Student: One residue stands out at this site: a methionine on the target's first helix, large, flexible and greasy, with several binder side chains gathered around it. The target is a virulence factor from Xanthomonas, perhaps only one domain of it, and the binder is a small helical protein.
Target sequence: MGRYNPVMHRLAEQAAKESSTQSLPKDASRMYAIAFDLDQKKLQASYHVASYQNAYSDIEKVLRAKGFNRQQGSVYFGGPNVTAVTCVLAAQALSAAYPWFKASVTDIRMLRIEEDNDLSSAL
Starting design: GMSEKDIRELVDQGVDAIEAVISKKPKSERPNVTARFLELVAAEYATKMTLDEKDLFFGLLIGRLTKLLGDPSLKNAFAERVAMALVREAKKQ

Predicted complex (target, then binder):
């Protein structure tokens, strides 16, 4: 099997050389969330039905299929199998599937959650 | 363009190359080296591929590289580094 690829080996050696001065946090595991804002005027202008509230249901279906659950509003927490890559790919999937999402989004963020503390007991 | 068989063989060649390099590195460095390798591979090959070829190639490659790292903490560190690289690539448009 001719598995040797001199281009790939050169790129691997280059990666090692360039990365020798960087370090990552040792305990970088965590839960991820996606949070977004949509401009309602732009959404209403681009969504194909009179009631644009269904757009949020469409978004929820896509994000749930990728392992996210709606926390509150437009904030979605990822389950245990969701990684930072999952978050970026989910945002790209929404943009590719729904031109109205890309046209109306004003802010979309991936958040790395260190702790998720329920404050209801402090009320 | 490239057949699915060609794409899978190219993925195998990439995995073999990076495995040979990172096996000599401390585990703490492996996620960064592997993520940088993915960036360099993208720069080398992405313009030579159709959208469908890129989806298959990079999907398989990322999955294989994630498996190669093994430990969950290394996989998470790799995923964070790759996610930032994807964001940087999107900003170049």
């Amino acid at each position: 099997m001719g598995r040797y690829n001199p281009v790939m080996h050169r790129l691997a050696e280059q990666a090692a050389k360039e990365s020798s001065t960087q370090s990552l946090p040792k305990d970088a595991s965590r839960m991820y969330a996606i949070a977004f804002d949509l401009d309602q005027k732009k959404l209403q202008a681009s969504y194909h039905v009179a009631s644009y509230q269904n757009a949020y249901s469409d978004i929820e279906k896509v994000l749930r299929a990728k392992g996210f659950n709606r926390q509150q509003g437009s904030v979605y927490f990822g389950g245990p199998n969701v990684t930072a890559v999952t978050c970026v790919l989910a945002a790209q999937a929404l943009s590719a599937a729904y031109p109205w999402f890309k046209a109306s989004v004003t802010d979309i963020r991936m958040l790395r959650i260190e702790e998720d503390n329920d404050l209801s007991s402090a009320l | 363009g490239m057949s699915e068989k060609d794409i899978r063989e190219l993925v195998d060649q990439g995995v073999d190359a990076i495995e040979a390099v990172i096996s000599k590195k401390p585990k703490s460095e492996r996620p960064n080296v592997t993520a940088r390798f993915l960036e360099l591979v993208a720069a080398e090959y992405a313009t030579k591929m159709t959208l469908d070829e890129k989806d298959l190639f990079f999907g398989l490659l990322i999955g294989r590289l994630t498996k190669l790292l093994g430990d969950p903490s290394l996989k998470n560190a790799f995923a964070e580094r790759v996610a930032m690289a994807l964001v940087r690539e999107a900003k170049k448009q």

Tutor: That methionine is the target's Met8. In the starting design, the binder's Leu10, Ala17, Phe37, Val41 and Tyr45 all touch it. Nearby, the binder's Arg36 forms a salt bridge with the target's Glu18, and at the far end of the site the binder's helix 4 runs along the target's Val85 and Val88. Keep in mind that every structure and every verdict here is computed; nobody has measured binding. The best design so far is the working design, and each new one is compared with it.

Student: Start with helix 4 of the binder. What does Ala83→Arg do?

Tutor: It is a much better predicted binder, so Arg83 enters the working design. Ala83 touches only the target's Ala84; Arg83 also reaches Val88 and Met110. The likely reason is size: arginine has a long, partly greasy side chain. Elsewhere, the binder's Asp16 and Asn32 gain hydrogen bonds to the target's backbone at Gly2 and Ser20.

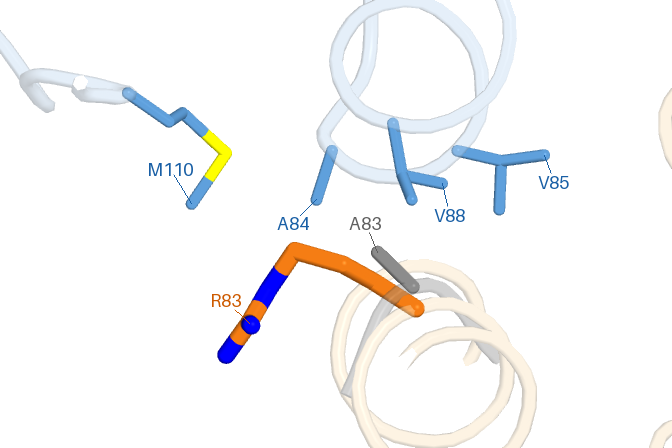
Ala83→Arg in close-up, with the old side chain gray, the new one orange and the target's Ala84, Val85, Val88 and Met110 blue. These views use one predicted model apiece and draw its polar contacts as dashes; the discussion ignores those that don't recur across predictions.

Student: Next, three at once: Ile18→His on helix 1, plus Arg36→Glu and Leu40→Tyr on helix 2.

Tutor: This design is a much poorer predicted binder, and the working design stays. Before the change, Ile18 rests against the target's Ala12, Leu40 against Leu11, Gln14 and Ala15, and Arg36 pairs with Glu18. Afterwards the model can't place the binder reliably, so there are no new contacts to read. Glu36 would bring a negative charge to the negative Glu18, which probably hurts, but the three substitutions can't be told apart.

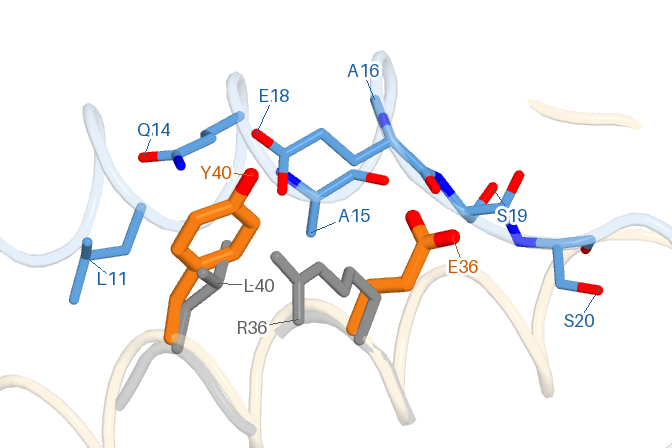
Arg36→Glu + Leu40→Tyr, with the variant laid onto the earlier design's pose, near the target's Leu11, Gln14, Ala15, Ala16, Glu18, Ser19 and Ser20.

Student: What about Glu44→Ala, also on helix 2?

Tutor: As a predicted binder it is about equal to the working design, which is kept. Glu44 lies against the target's Val7 and Leu11; Ala44 only grazes Leu11, while the binder's Tyr45 picks up Val7. Glu44 has no charged partner on the target, which may be why losing it costs so little.

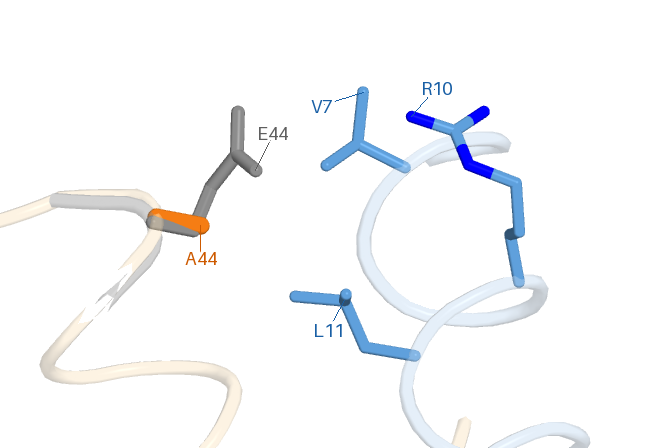
Glu44→Ala in close-up, with the target's Val7, Arg10 and Leu11.

Student: On helix 3, Asp52→Asn removes a charge. Does that matter?

Tutor: Hardly: the two designs are predicted to bind about equally well, and Asp52 stays. Its salt bridge with the target's Lys66 becomes a hydrogen bond from Asn52 to the same lysine. The charge itself seems to add little here.

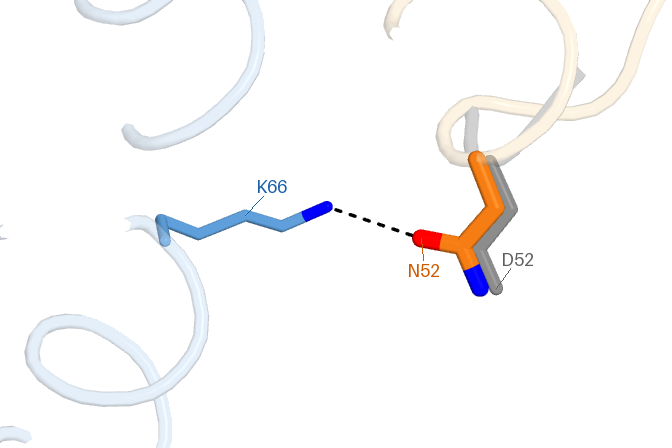
Asp52→Asn in close-up, with the target's Lys66.

Student: Then Asp12→Thr on helix 1, plus Leu51→Thr and Asp55→Met on helix 3.

Tutor: Together they make a much poorer predicted binder, and none is kept. Leu51 sits on the target's Gln92 and Ala93, and Thr51 has no steady contact. Asp12 gives up only a slight touch on Gly2. Met55 trades Leu89 for Gln92 and Ala96. Asn32 also loses its contacts with Ser20. Threonine is smaller and less greasy than leucine, which may explain part of the loss, but the trio hides each one's share.

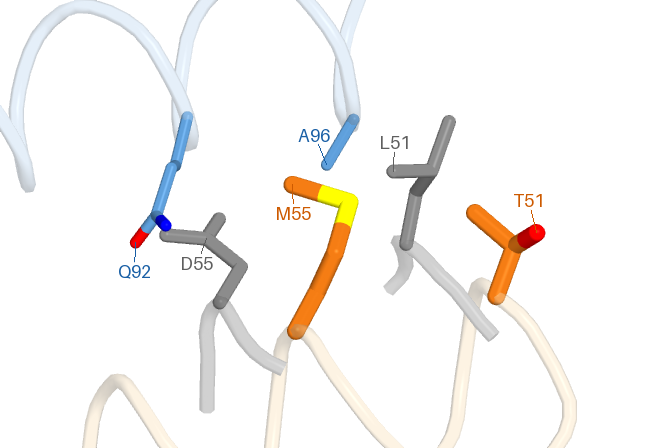
Leu51→Thr + Asp55→Met, with the old binder laid onto the new pose, near the target's Gln92 and Ala96.

Student: Pro31→Leu, on helix 2, puts in a greasier side chain. How does it fare?

Tutor: It is a poorer predicted binder, by a clear margin, so Pro31 remains. Leu31 does settle against the target's Leu24, which Pro31 only grazes. But the binder's Leu74 loses its own hold on Leu24, so the larger side chain may simply be displacing a contact that already works.

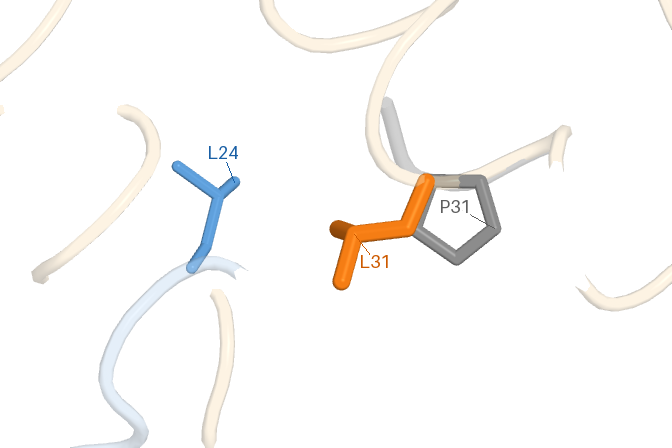
Pro31→Leu in close-up, with the target's Leu24.

Student: Ala79→Leu, on helix 4, also adds bulk.

Tutor: The result is a much poorer predicted binder, and Ala79 stays. Both side chains touch the target's Thr83, so that contact doesn't explain the drop. The damage shows elsewhere: Asn32 loses a hydrogen bond to the backbone of Gln22, Ala35 leaves Leu24, and Arg83 ends up near the target's Arg112, positive beside positive. Leucine is probably too large for this spot.

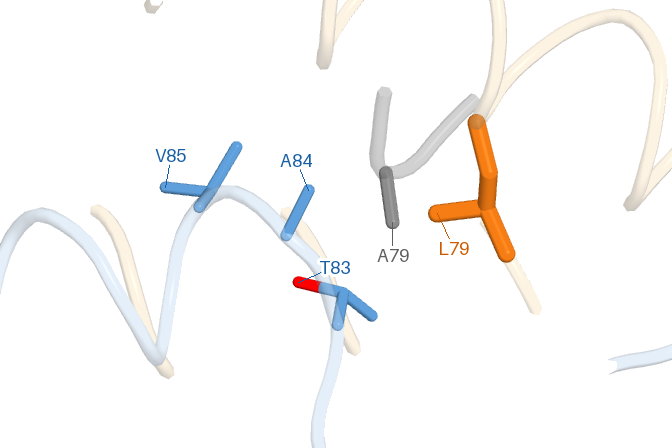
Ala79→Leu in close-up, with the target's Thr83, Ala84 and Val85.

Student: Now Phe37→Met on helix 2, plus Phe78→Trp and Ala90→Gly on helix 4.

Tutor: That combination is predicted to bind far less well, and the working design is unchanged. Phe37 nestles among the target's Met8, Leu11 and Ala12, Phe78 covers Leu24, and Ala90 just brushes Gln92. The variant has no trustworthy placement, so its contacts can't say which substitution does the harm.

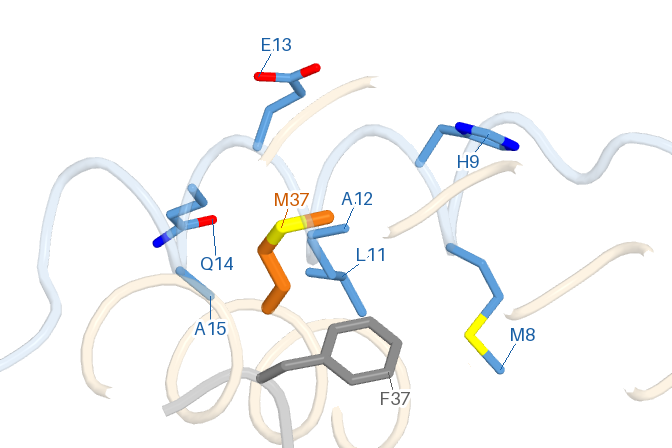
Phe37→Met, with the variant laid onto the earlier design's pose, near the target's Met8, His9, Leu11, Ala12, Glu13, Gln14 and Ala15.

Student: Leu10→Ile on helix 1, plus Asp71→Phe in a loop and Leu86→Ala on helix 4?

Tutor: Again a much poorer predicted binder, and nothing carries over. Leu10 loses most of its contact with Met8, Asp71 gives up a salt bridge with the target's Lys26, and Leu86 no longer covers Val88 and Leu89. The whole binder shifts on the target. Alanine is much smaller than leucine, so a gap at position 86 is a plausible contributor, though not an isolated one.

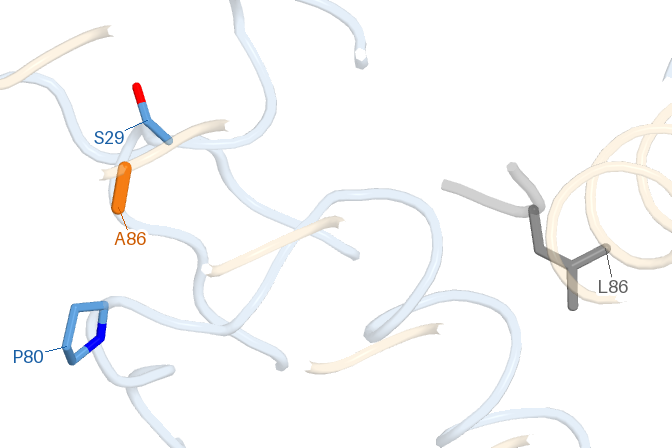
Leu86→Ala, with the old binder laid onto the new pose, near the target's Ser29 and Pro80.

Student: Leu51→Pro + Asp55→Glu on helix 3, along with Arg83→Ala, which undoes the earlier substitution?

Tutor: This one is a much poorer predicted binder, so Arg83 stays for now. Pro51 and Glu55 both lose steady contact with the target, where Leu51 held Gln92 and Ala93 and Asp55 held Leu89. Ala83 keeps Ala84 and gains Val85, but gives up Val88 and Met110. Proline offers less greasy surface than leucine, a possible part of the cause; the design can't divide the blame.

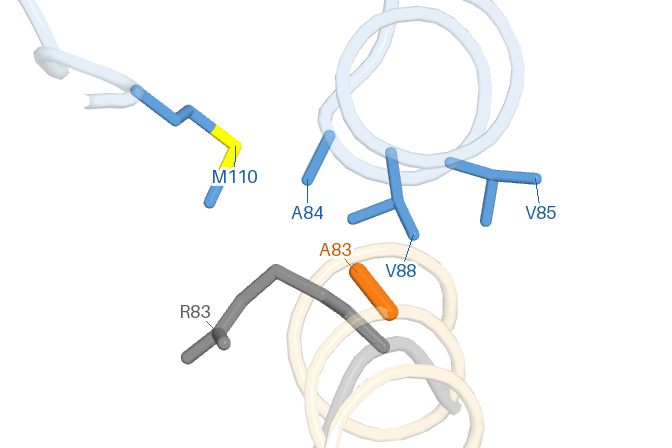
Arg83→Ala in close-up, with the target's Ala84, Val85, Val88 and Met110.

Student: And Arg83→Ala in other company: Lys54→Leu on helix 3, plus Glu80→Asp on helix 4?

Tutor: This is a better predicted binder, and all three substitutions enter the working design. Leu54 lies on the target's Leu89, as Lys54 did. Asp80 swaps a salt bridge with Arg112 for a hydrogen bond to Tyr32. Ala83 again trades Val88 and Met110 for Val85, while the binder's Val87 now meets Val88. Leucine should suit a greasy neighbor such as Leu89 better than charged lysine does, but the gain belongs to the set.

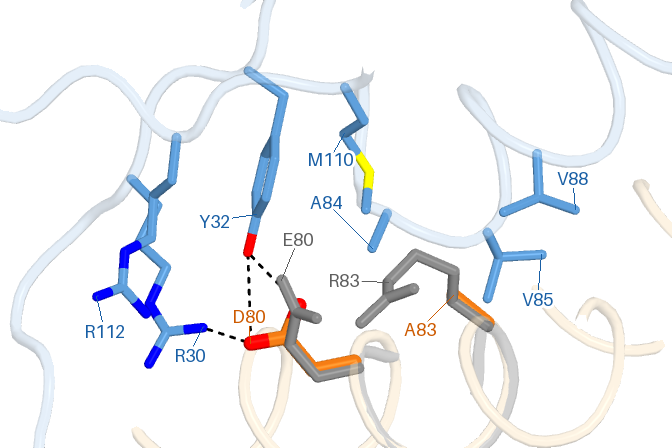
Glu80→Asp + Arg83→Ala in close-up, with the target's Arg30, Tyr32, Ala84, Val85, Val88, Met110 and Arg112.

Student: From there, Leu86→Ser alone?

Tutor: It is a much poorer predicted binder, and Leu86 stays. Leu86 covers the target's Leu89; Ser86 only skims Gln92. A small polar side chain is a weak substitute on a greasy surface, and here the loss comes from this position alone.

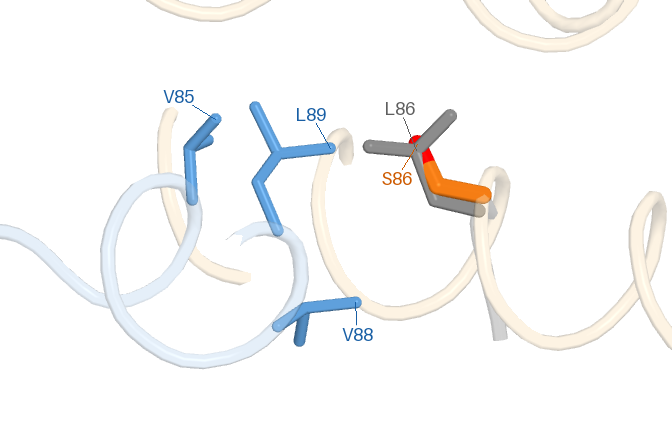
Leu86→Ser in close-up, with the target's Val85, Val88 and Leu89.

Student: Asp80→Glu restores the original residue. Is anything lost or gained?

Tutor: Neither, to any real extent: it matches the working design as a predicted binder, and Asp80 is kept. Glu80 holds the hydrogen bond to Tyr32, regains the salt bridge with Arg112 and touches Ala84. The contacts don't explain why these extras bring no gain. The result does suggest that Glu80→Asp contributed little to the previous improvement.

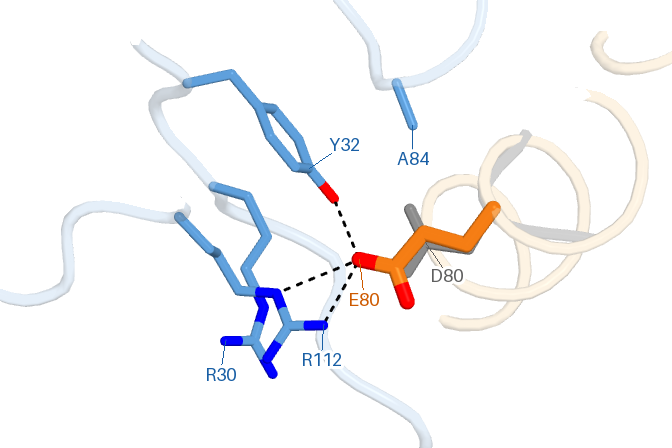
Asp80→Glu in close-up, with the target's Arg30, Tyr32, Ala84 and Arg112.

Student: Does Glu44→Ala behave differently in this newer working design?

Tutor: No, it is once more about level as a predicted binder, and Glu44 stays. The pattern repeats: most of the contact with Val7 and Leu11 goes, and Tyr45 reaches Val7. A charge without a charged partner again seems easy to give up.

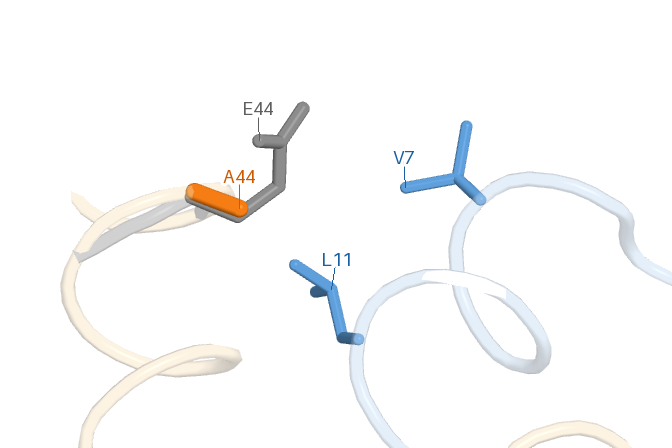
Glu44→Ala in close-up, with the target's Val7 and Leu11.

Student: Phe57→Pro on helix 3, plus Leu74→Gln and Phe78→Val on helix 4?

Tutor: The trio is a much poorer predicted binder and is dropped. Phe57 loses Met8, while Gln74 and Val78 barely reach Leu24, which Leu74 and Phe78 had covered. Leu51 also leaves Ala93, and the salt bridge between Asp52 and Lys66 goes. One replacement is more polar and the other smaller, so weaker cover over Leu24 is a reasonable suspect, but not a proven one.

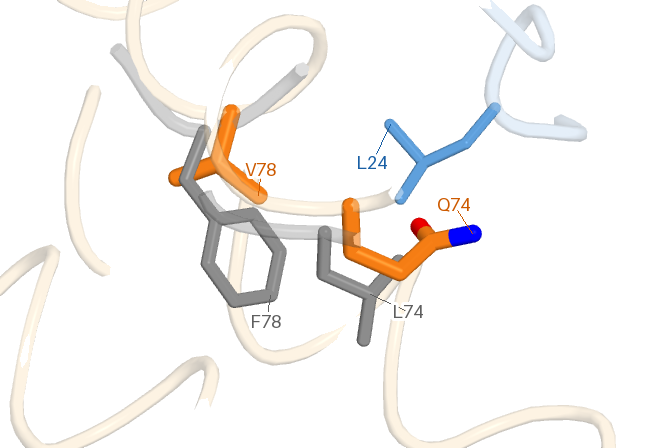
Leu74→Gln + Phe78→Val in close-up, with the target's Leu24.

Student: Ala35→Trp on helix 2, plus Leu51→Asn on helix 3 and Ala79→Leu on helix 4?

Tutor: Much poorer, as a predicted binder, so all three are left out. Trp35 still touches Leu24 and Leu79 still touches Thr83, but Phe78 loses Leu24. Asn51 gives up Gln92 and Ala93 for Leu89, including a hydrogen bond to its backbone. Bulk at position 79 may well contribute, since Ala79→Leu did serious harm alone in the earlier working design.

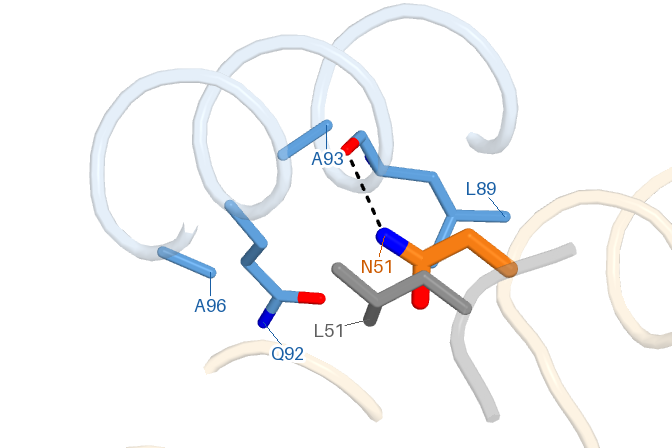
Leu51→Asn in close-up, with the target's Leu89, Gln92, Ala93 and Ala96.

Student: Position 83 has held alanine and arginine. What about Ala83→Leu?

Tutor: That is a much poorer predicted binder, and Ala83 stays. Leu83 reaches Val88, but three neighbors pay: Leu51 leaves Ala93, and Leu54 and Leu86 both leave Leu89. Leucine's bulk probably disturbs them. Arginine is long too, but its charged end can stay in water, which may be why it was tolerated.

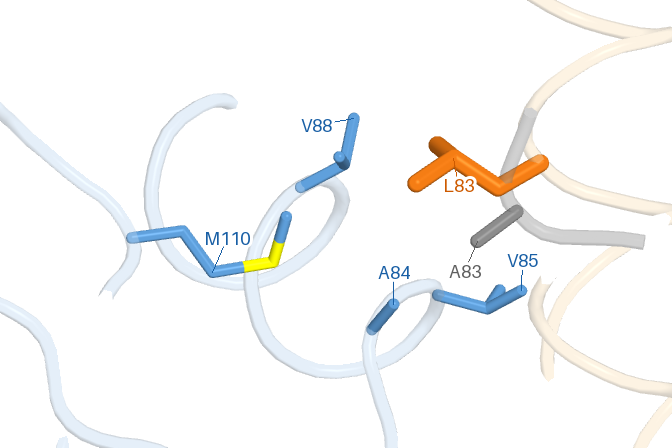
Ala83→Leu in close-up, with the target's Ala84, Val85, Val88 and Met110.

Student: Leu10→Ala + Asp16→Ser on helix 1, with Phe37→Val on helix 2?

Tutor: The design is a poorer predicted binder, clearly though not drastically, and the working design holds. Ala10 loses Met8, Ser16 loses the hydrogen bond to Gly2's backbone, and Val37 keeps Ala12 but lets go of Met8 and Leu11. Smaller side chains leave Met8 less covered, a likely but unseparated cause.

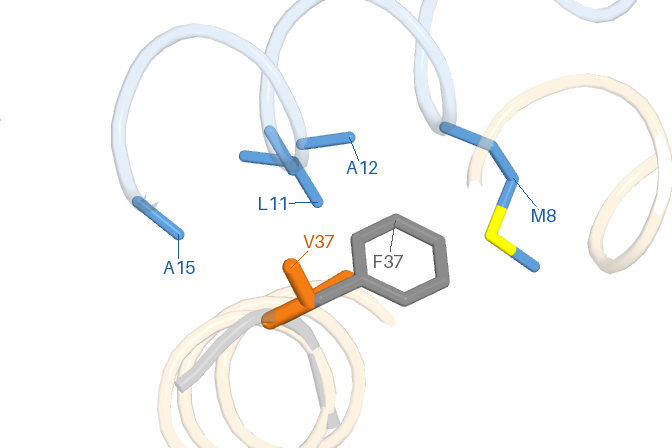
Phe37→Val in close-up, with the target's Met8, Leu11, Ala12 and Ala15.

Student: And Asp52→His, back on helix 3?

Tutor: It comes out about even as a predicted binder, and Asp52 stays. His52 has no steady contact, so the salt bridge with Lys66 disappears, and Asp16 loses its hydrogen bond to Gly2's backbone. As with asparagine, the charge pair at position 52 appears to be worth little.

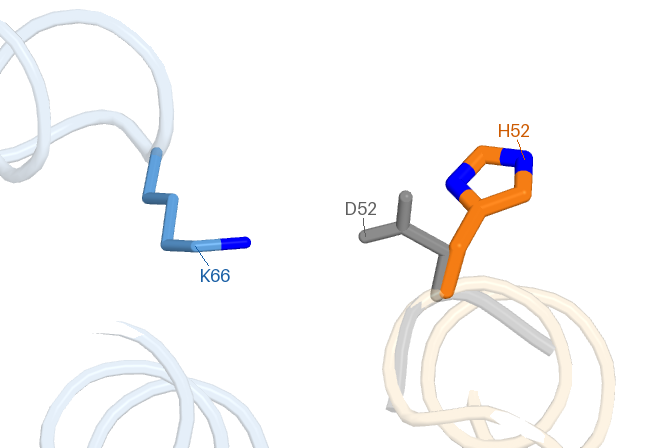
Asp52→His in close-up, with the target's Lys66.

Student: So which design ends up best, and how does it differ from the start?

Tutor: The best is the one carrying Leu54 and Asp80, with position 83 back to its original alanine. It is a much better predicted binder than the starting design.
Final design: GMSEKDIRELVDQGVDAIEAVISKKPKSERPNVTARFLELVAAEYATKMTLDELDLFFGLLIGRLTKLLGDPSLKNAFADRVAMALVREAKKQ

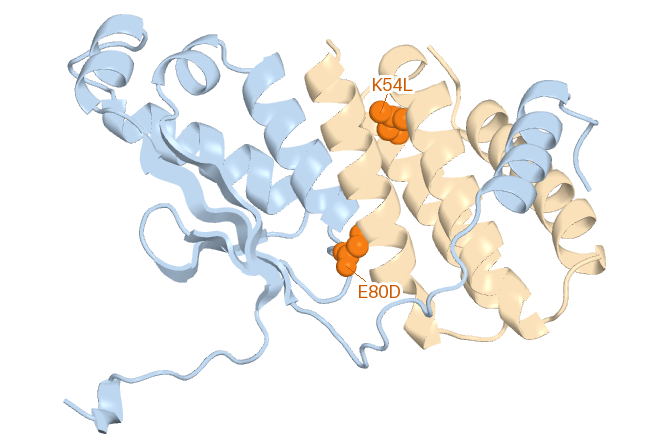
The whole final complex, with the target pale blue, the binder pale orange and the side chains that differ from the start shown as orange spheres.

Student: What does this target want from a binder?

Tutor: The predictions favor greasy side chains along two stretches. Around Met8, Leu11 and Ala12, they favor keeping Leu10, Ile18, Phe37 and Leu40; around Leu89, they favor Leu86, with Leu54 a probable help. Leu86 has the firmest support, because a single substitution there does great harm. Leu51, beside Gln92 and Ala93, looks important too: threonine, proline and asparagine all appear in losing designs, though never alone. Over Leu24, Leu74 and Phe78 seem worth keeping, with the same caution.

Fit matters as much as grease. Position 79 favors small alanine over leucine, position 31 favors proline over leucine, and position 83 accepts alanine or arginine, depending on the surrounding design, but not leucine. Arg36 suits the negative Glu18, though its reversal was tested only in company. Positions 44, 52 and 80 are forgiving in the changes tried, so they are poor places to look for large gains. What to avoid is polar or shrunken side chains over the greasy patches, and extra bulk where a small residue already fits.